# Antibody Fv variants against a toxin co-regulated pilus biosynthesis Q family protein

The starting design is an antibody Fv that sits across a helix of its target, a toxin co-regulated pilus biosynthesis Q family protein from Xanthomonadaceae, and reaches the neighbouring strands. All structures and binding changes here are computed predictions, with nothing measured in the lab.

Target sequence: MNRLSDVTHAIPLQQTHVYQSSPTDSTLKGLLTRWAKDGGMTLSYLHPNDYTLYVPVGDIRTTSIVEAAAELSRAYAGQGVVVSVEKSRIIVSVAGGSTDVEPLPAAGIAPMSPTPAR

Starting design: VH: EVQLVQSGAEVKKPGSSVKVSCKASGYTSLDYFMHWVRQAPGQGLEWIGEIFVEADYAKYNQKFKDRATLTVDKSTSTAYMELSSLRSEDTAVYYCARYPIRPWLLGLDVWGQGTLVTVSS VL: DIQMTQSPSSVSASVGDRVTITCKASQSIYNYYAWYQQKPGKSPKLLIYKAPGSQSGVPSRFSDSGSGTDFTLTISSLQPEDFATYFCQQLGFKSWTFGGGTKVEIK

Structure prediction before any mutation:
Amino acid sequence: MNRLSDVTHAIPLQQTHVYQSSPTDSTLKGLLTRWAKDGGMTLSYLHPNDYTLYVPVGDIRTTSIVEAAAELSRAYAGQGVVVSVEKSRIIVSVAGGSTDVEPLPAAGIAPMSPTPAR
Amino acid sequence: EVQLVQSGAEVKKPGSSVKVSCKASGYTSLDYFMHWVRQAPGQGLEWIGEIFVEADYAKYNQKFKDRATLTVDKSTSTAYMELSSLRSEDTAVYYCARYPIRPWLLGLDVWGQGTLVTVSS
Amino acid sequence: DIQMTQSPSSVSASVGDRVTITCKASQSIYNYYAWYQQKPGKSPKLLIYKAPGSQSGVPSRFSDSGSGTDFTLTISSLQPEDFATYFCQQLGFKSWTFGGGTKVEIK
Repeated sequence: MNRLSDVTHAIPLQQTHVYQSSPTDSTLKGLLTRWAKDGGMTLSYLHPNDYTLYVPVGDIRTTSIVEAAAELSRAYAGQGVVVSVEKSRIIVSVAGGSTDVEPLPAAGIAPMSPTPAR
Repeated sequence: EVQLVQSGAEVKKPGSSVKVSCKASGYTSLDYFMHWVRQAPGQGLEWIGEIFVEADYAKYNQKFKDRATLTVDKSTSTAYMELSSLRSEDTAVYYCARYPIRPWLLGLDVWGQGTLVTVSS
Repeated sequence: DIQMTQSPSSVSASVGDRVTITCKASQSIYNYYAWYQQKPGKSPKLLIYKAPGSQSGVPSRFSDSGSGTDFTLTISSLQPEDFATYFCQQLGFKSWTFGGGTKVEIK
């Protein structure tokens, strides 16, 4: 009845997480919600707008949440989005130092990416 | 108005290091990338790397990865670029330039005056 | 890395001429590019960036067009202050790269 292996293997108590996009991710907030959940972190999404993912986000692949956040800030710099990390919290905020989050106007129009309109 | 003021010209011997400073003024937010770009005499622009000031996270052109170090002192709003193992082909004007995180702006909107680094025996 | 091939390397022109500068990226960069102007002995200056409302401080004689891999900067009527070197740049992907530059000289 003993079916144990003759050898032991190390099982890491802390799993290395790779931060990258997945085919199931569609928006910045969705992506960061998944990263926070998978990484055991919380998300504070303080920007009034969500954003669709686009090509530069697909190039992000790292085990460092600080690097991943910096790469997202670069990818969405033209939208005024800052992604930062504080302790075990991912924070998405409006660039320019404002601590207040302003919602979209009633029309629901967010600042557009510099990519061309289709 | 945002200004970037760089440290003065330097003359270095091959094999030594140089550290160029870039002090930002007129800008209270840490939400920007500081880029470093060099220009050899009579030649074009070559990107060295960037540092995200808020996160203190640097990213490098592969060509410079092993010799360049970008740092920032947030308390003085000063960025630094250190280049080690200098060679004569490193003789260039070194620029810092700001990429702000701002809606509707793509590109390096403010440049330092440049720092000439001359590497000669 | 994305290579930016800029042409011509130089052009001789007179005041009032139309000058066209081209830049080709080795792969699509969509609209993630900028143009810079550099006068002798001076730092580069951001000339054109692709965003709504980016008209501030750029004379109307400067225009650009293109997307994907091929981009053009046009100066519709060259002025004395436009004699400079112009650089294209790709932005925002893995690393930034500049075109080789185009020197616009007085004929």

Numbering is sequential along each chain. VH F33, F52 and Y57 lie along the target helix from E67 to R74, while VH E50 and K59 form salt bridges with target R74 and E71, respectively. CDR-H3 covers the end of the helix, hydrogen bonding to the backbone of target A77 and G78. To one side, VL Y32, Y30 and F93 meet target Y54, V55 and P56.

1. The substitution is Y to T at VH position 99, where the tyrosine rests against target A77. Predicted binding is weaker, and the starting design remains the running best. The mutant has no reliable pose, but threonine is probably too short to reach the helix as the ring does.

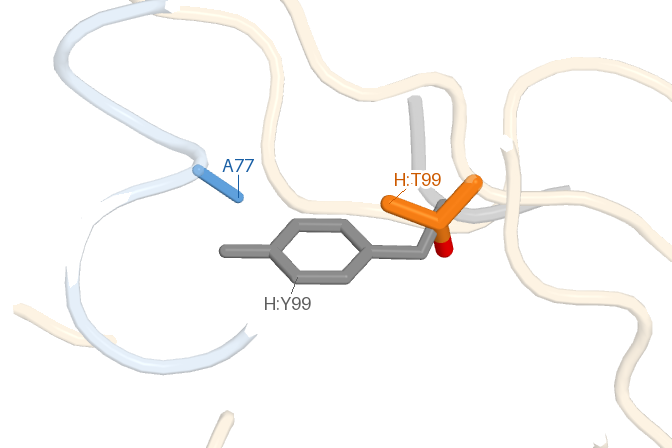
Y to T at VH position 99 near target A77, with the old side chain gray, the new one orange and target residues blue. Each close-up shows one of several predicted models, with close polar atoms joined by dashes; some don't hold up in repeat predictions, and the text doesn't count them.

2. This mutant combines I to V at VH position 101, L to W at VH position 106 and G to A at VL position 92. The isoleucine contacts target A77, G80, V82 and A95, while the leucine grazes target G78 and the glycine grazes target R74. The combination underperforms badly in silico and is dropped. Its placement is uncertain. Thinner packing from valine or crowding from the larger residues could each be responsible.

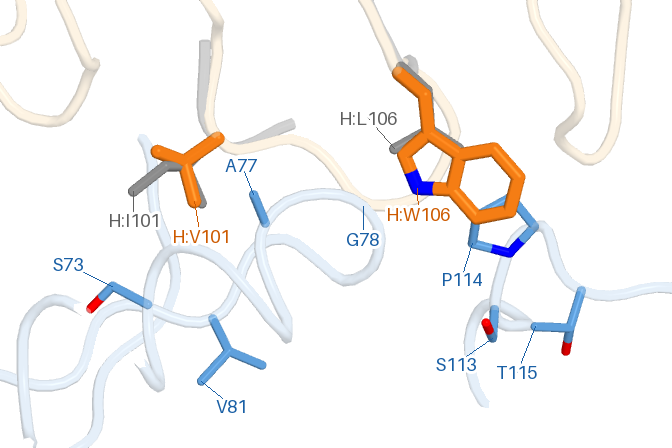
I to V at VH position 101 and L to W at VH position 106, overlaid on the earlier pose near target S73, A77, G78 and P114.

3. The substitutions are F to V at VH position 33, G to I at VL position 92 and W to P at VL position 96. All three original residues touch target R74, the glycine only lightly, and the phenylalanine also meets target S73. By the model, this mutant is far less likely to bind, so it is set aside. No dependable pose emerges. Stripping two aromatic rings from around the arginine is a plausible cause, though the effects cannot be separated.

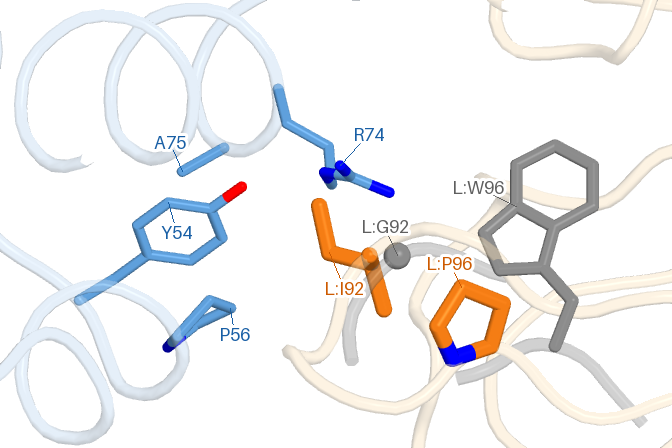
G to I at VL position 92 and W to P at VL position 96, with target Y54, P56, R74 and A75.

4. P to S at VH position 103 replaces a proline lying against target G80. The substitution is predicted to be very damaging and is not kept. The model cannot place the mutant with confidence. Proline restricts the backbone, so it may hold CDR-H3 in a shape that fits the end of the helix.

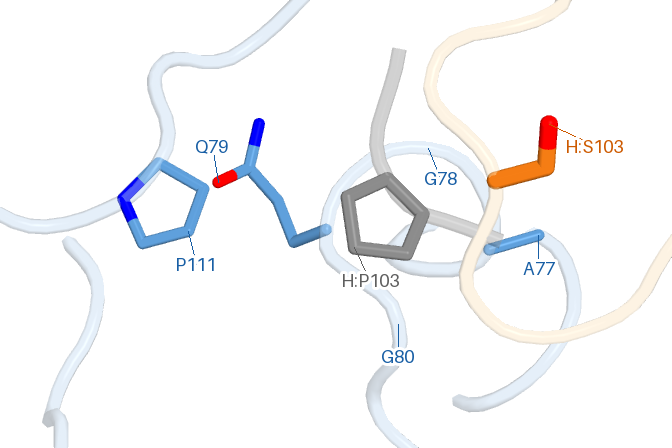
P to S at VH position 103, overlaid on the earlier pose beside target A77, G78, Q79 and G80.

5. E to R at VH position 50 comes with I to F at VH position 101 and Y to E at VL position 32. The glutamate pairs with target R74, the isoleucine fills the patch around target A77 and V82, and the tyrosine touches target Y54. Predicted binding is much weaker, leaving the running best unchanged. There is no trustworthy pose to inspect. Repulsion between arginines is one likely cost, but the bulky phenylalanine or the lost tyrosine could also matter.

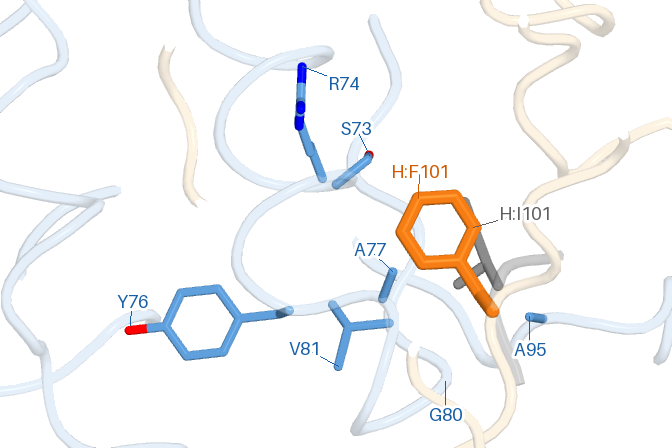
I to F at VH position 101, overlaid on the earlier pose among target S73, A77, G80 and A95.

6. W to G at VH position 104 removes a side chain that leans on target P111, at a residue whose backbone hydrogen bonds to target G78. The mutant strongly outperforms the starting design in silico and becomes the running best. Glycine keeps the backbone bond, the pose shifts, and both the P111 contact and the packing of VL W96 against target R74 are lost. Less bulk or more backbone freedom may let the loop settle better over the helix end.

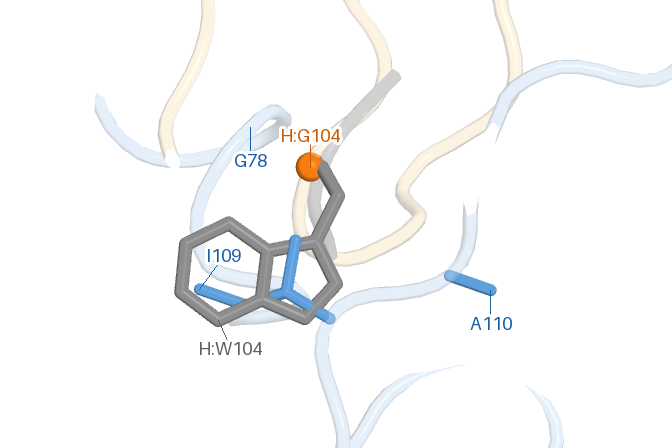
W to G at VH position 104, with the old binder overlaid on the new pose near target G78, I109 and A110.

7. This mutant carries E to Y at VH position 54, Y to R at VH position 57 and R to T at VH position 102. Beforehand, the glutamate grazes target S84, the tyrosine contacts target A70 and hydrogen bonds to E67, and the arginine shares a backbone hydrogen bond with target A77. The set is expected to reduce affinity sharply and is discarded. In a different pose, VH Y54 meets target V66, VH R57 forms a salt bridge with target E67, and VH T102 has no stable contact. The new charge pair apparently cannot make up for the original arrangement.

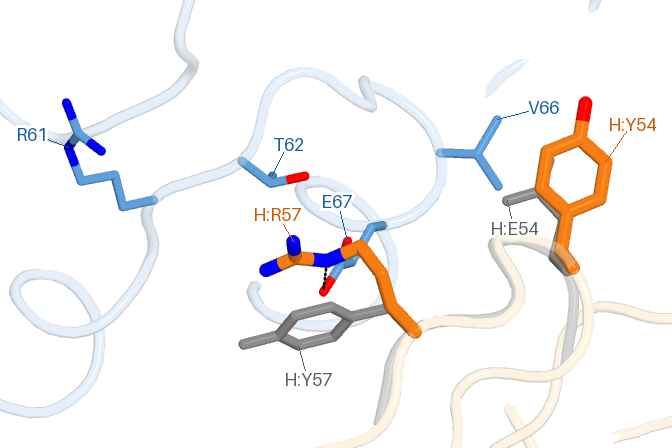
Y to R at VH position 57 and E to Y at VH position 54, with the old binder overlaid on the new pose near target V66 and E67.

8. Y to F at VH position 57 takes the hydroxyl off a ring that lies against target E67 and A70 and hydrogen bonds to E67. Predicted binding is about the same, and the running best keeps its tyrosine. The pose shifts and the hydrogen bond goes, but phenylalanine retains the packing, suggesting that the ring does most of the work.

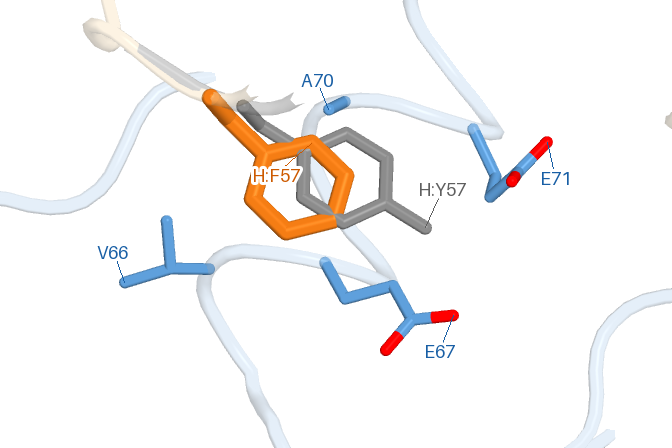
Y to F at VH position 57, with target V66, E67, A70 and E71.

9. F to Y at VH position 33 adds a hydroxyl to the ring that contacts target S73 and R74. The model finds this mutant far less likely to bind, so phenylalanine stays. No reliable pose results. The site may be a snug fit for a nonpolar ring, with neither room nor a partner for the hydroxyl.

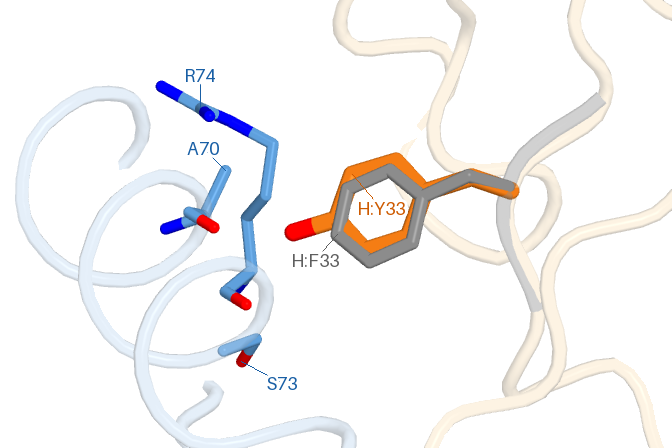
F to Y at VH position 33, overlaid on the earlier pose beside target A70, S73 and R74.

10. The substitutions are D to K at VH position 31, E to L at VH position 54 and F to L at VL position 93. The aspartate contacts target V82 and A95 and hydrogen bonds to the backbone of G96, while the glutamate grazes target S84. The phenylalanine touches target P56 and bonds through its own backbone to target R74. Predicted binding is stronger, and all three join VH G104 in the running best. As the pose shifts, VH K31 keeps the packing and bonds to the backbone of target V94, VH L54 brushes target V82 and S84, and VH Y57 gains target V66. VL L93 retains only target P56. Removing two acidic groups beside a largely nonpolar surface may help, but no single substitution can be credited.

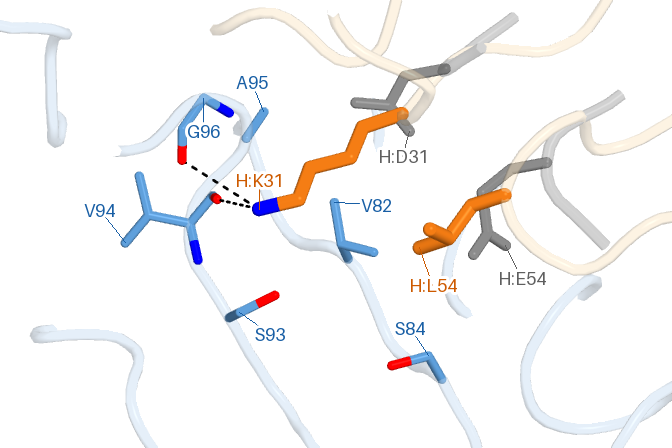
D to K at VH position 31 and E to L at VH position 54, with target V82, S84, V94, A95 and G96.

11. I to E at VH position 101 changes the residue nestled among target A77, G80, V82 and A95. It is predicted to be severely damaging and is not carried forward. The mutant cannot be placed confidently, but burying a charge among these nonpolar residues is probably costly.

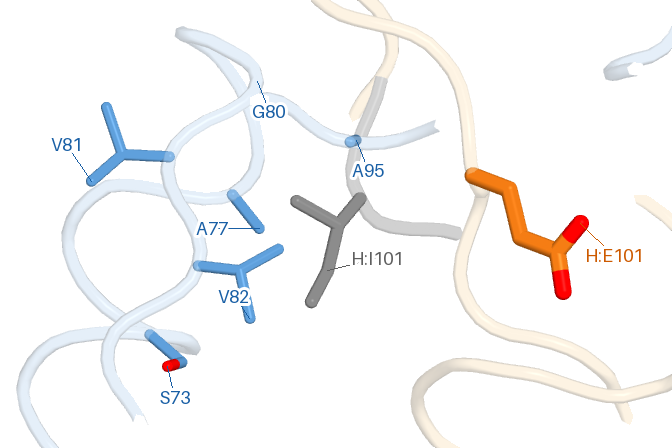
I to E at VH position 101, overlaid on the earlier pose among target A77, G80, V82 and A95.

12. S to P at VL position 95 alters a residue with no lasting target contact. The mutant underperforms the running best in silico and is dropped. Proline makes no stable contact either, but the pose shifts. VL L93 leaves target P56, and VH E50 approaches the like-charged target E71. Salt bridges form from VH K59 to target E67 and from VL K94 to target E71. The effect seems indirect, perhaps through a reshaped CDR-L3.

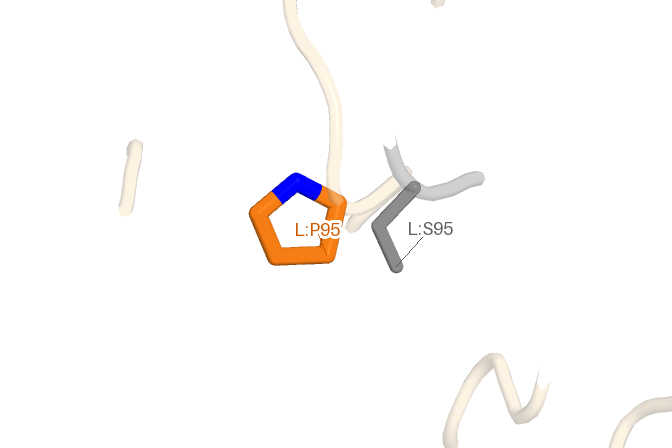
S to P at VL position 95, with no target residue near enough to draw.

13. K to Y at VH position 31 accompanies F to M at VH position 33 and S to M at VL position 56. The lysine contacts target V82 and A95 and bonds to the V94 backbone, the phenylalanine meets target S73 and R74, and the serine touches target P105. Together they are expected to reduce affinity, and none is kept. VH Y31 lies against target V82, A95 and G96 without the hydrogen bond, and VH M33 keeps the ring's partners. VL M56 has no steady contact, and VH Y57 loses target V66. Several small losses may add up.

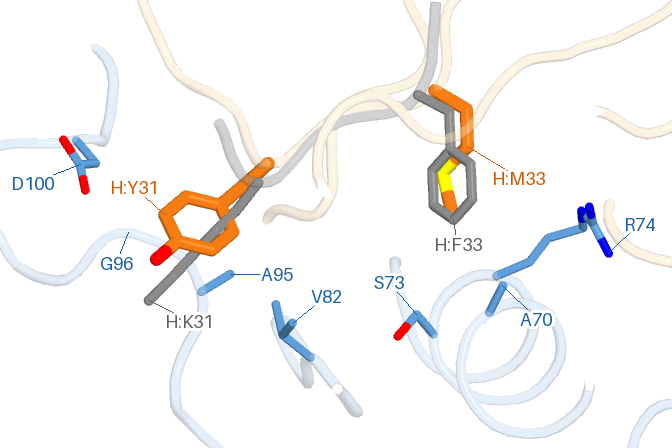
K to Y at VH position 31 and F to M at VH position 33, with target S73, R74, V82, A95 and G96.

14. R to L at VH position 102 replaces an arginine that now forms a salt bridge with target E102, touches target L104 and bonds backbone to backbone with target A77. The substitution is predicted to be tolerated, with no clear gain, so arginine stays. In a shifted pose, leucine keeps the backbone bond and meets target G96. The salt bridge therefore appears dispensable.

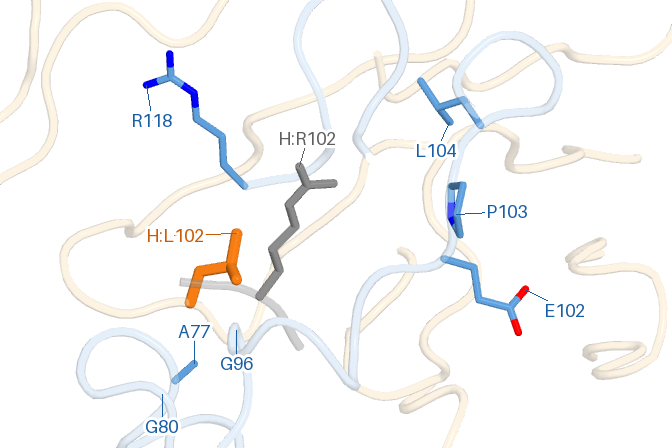
R to L at VH position 102, with target A77, G96, E102 and L104.

15. This mutant has K to H at VH position 31, F to D at VH position 33 and P to E at VH position 103. The lysine engages target V82, V94 and A95, the phenylalanine target S73 and R74, and the proline target Q79 and G80. Predicted binding is far weaker, and the running best stands. The Fv takes a different pose, with VH H31 hydrogen bonding to target E86, VH D33 pairing with target R74, and VH E103 skimming target A95 and G96. These contacts seem a poor exchange for the earlier packing.

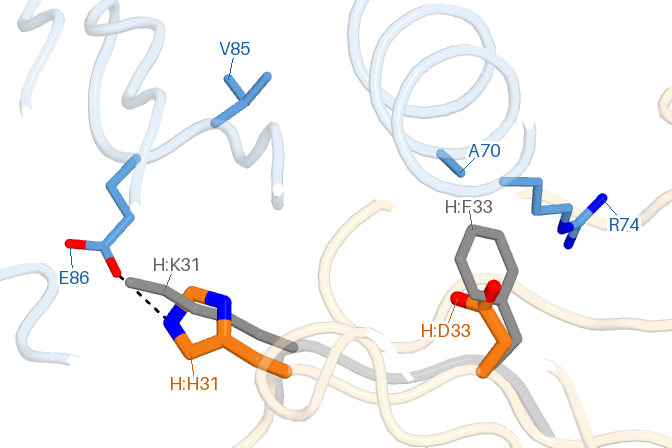
K to H at VH position 31 and F to D at VH position 33, with the old binder overlaid on the new pose near target R74 and E86.

16. I to M at VH position 101 puts an unbranched side chain where isoleucine contacts target A77, G80, V82 and A95. By the model, the mutant is less likely to bind, and isoleucine is retained. Methionine touches target S73, A77 and V82 but misses G80 and A95. VH R102 loses its backbone bond to target A77, while VH Y27 gains target D100. Shape appears to matter here as well as hydrophobicity.

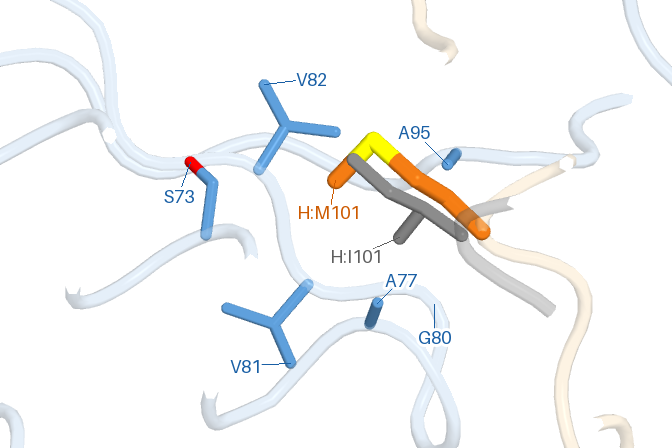
I to M at VH position 101, with target S73, A77, G80, V82 and A95.

The best design overall is mutant 10, which carries VH K31, L54 and G104 and VL L93. It far outperforms the starting design in silico, and its interface is modelled with confidence.

Final design: VH: EVQLVQSGAEVKKPGSSVKVSCKASGYTSLKYFMHWVRQAPGQGLEWIGEIFVLADYAKYNQKFKDRATLTVDKSTSTAYMELSSLRSEDTAVYYCARYPIRPGLLGLDVWGQGTLVTVSS VL: DIQMTQSPSSVSASVGDRVTITCKASQSIYNYYAWYQQKPGKSPKLLIYKAPGSQSGVPSRFSDSGSGTDFTLTISSLQPEDFATYFCQQLGLKSWTFGGGTKVEIK

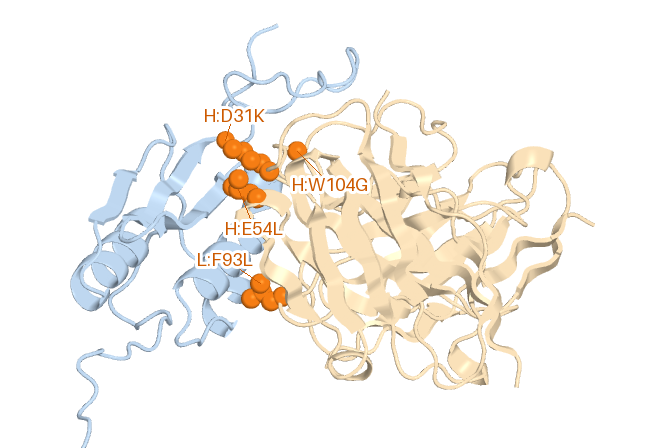
The whole final complex, with the target pale blue, the binder pale orange and side chains that differ from the start as orange spheres.

The predictions favor a binder that covers the target helix with aromatic rings and fits CDR-H3 closely over its end. That means phenylalanine at VH 33 against target S73 and R74, tyrosine at VH 99 against target A77, and either ring at VH 57. VH E50 and VL W96 also engage target R74, though neither is tested alone. In CDR-H3, the preferred residues are isoleucine at VH 101 for the nonpolar patch around target V82, proline at VH 103 and glycine at VH 104. VH 102 accepts arginine or leucine, both of which keep the backbone bond to target A77. VH K31, VH L54 and VL L93 are favored as a set.

The model argues against a hydroxyl at VH 33, a charge or a different shape at VH 101, tryptophan at VH 104 and proline at VL 95. New salt bridges bring no net predicted gain in mutants that also disturb the packing.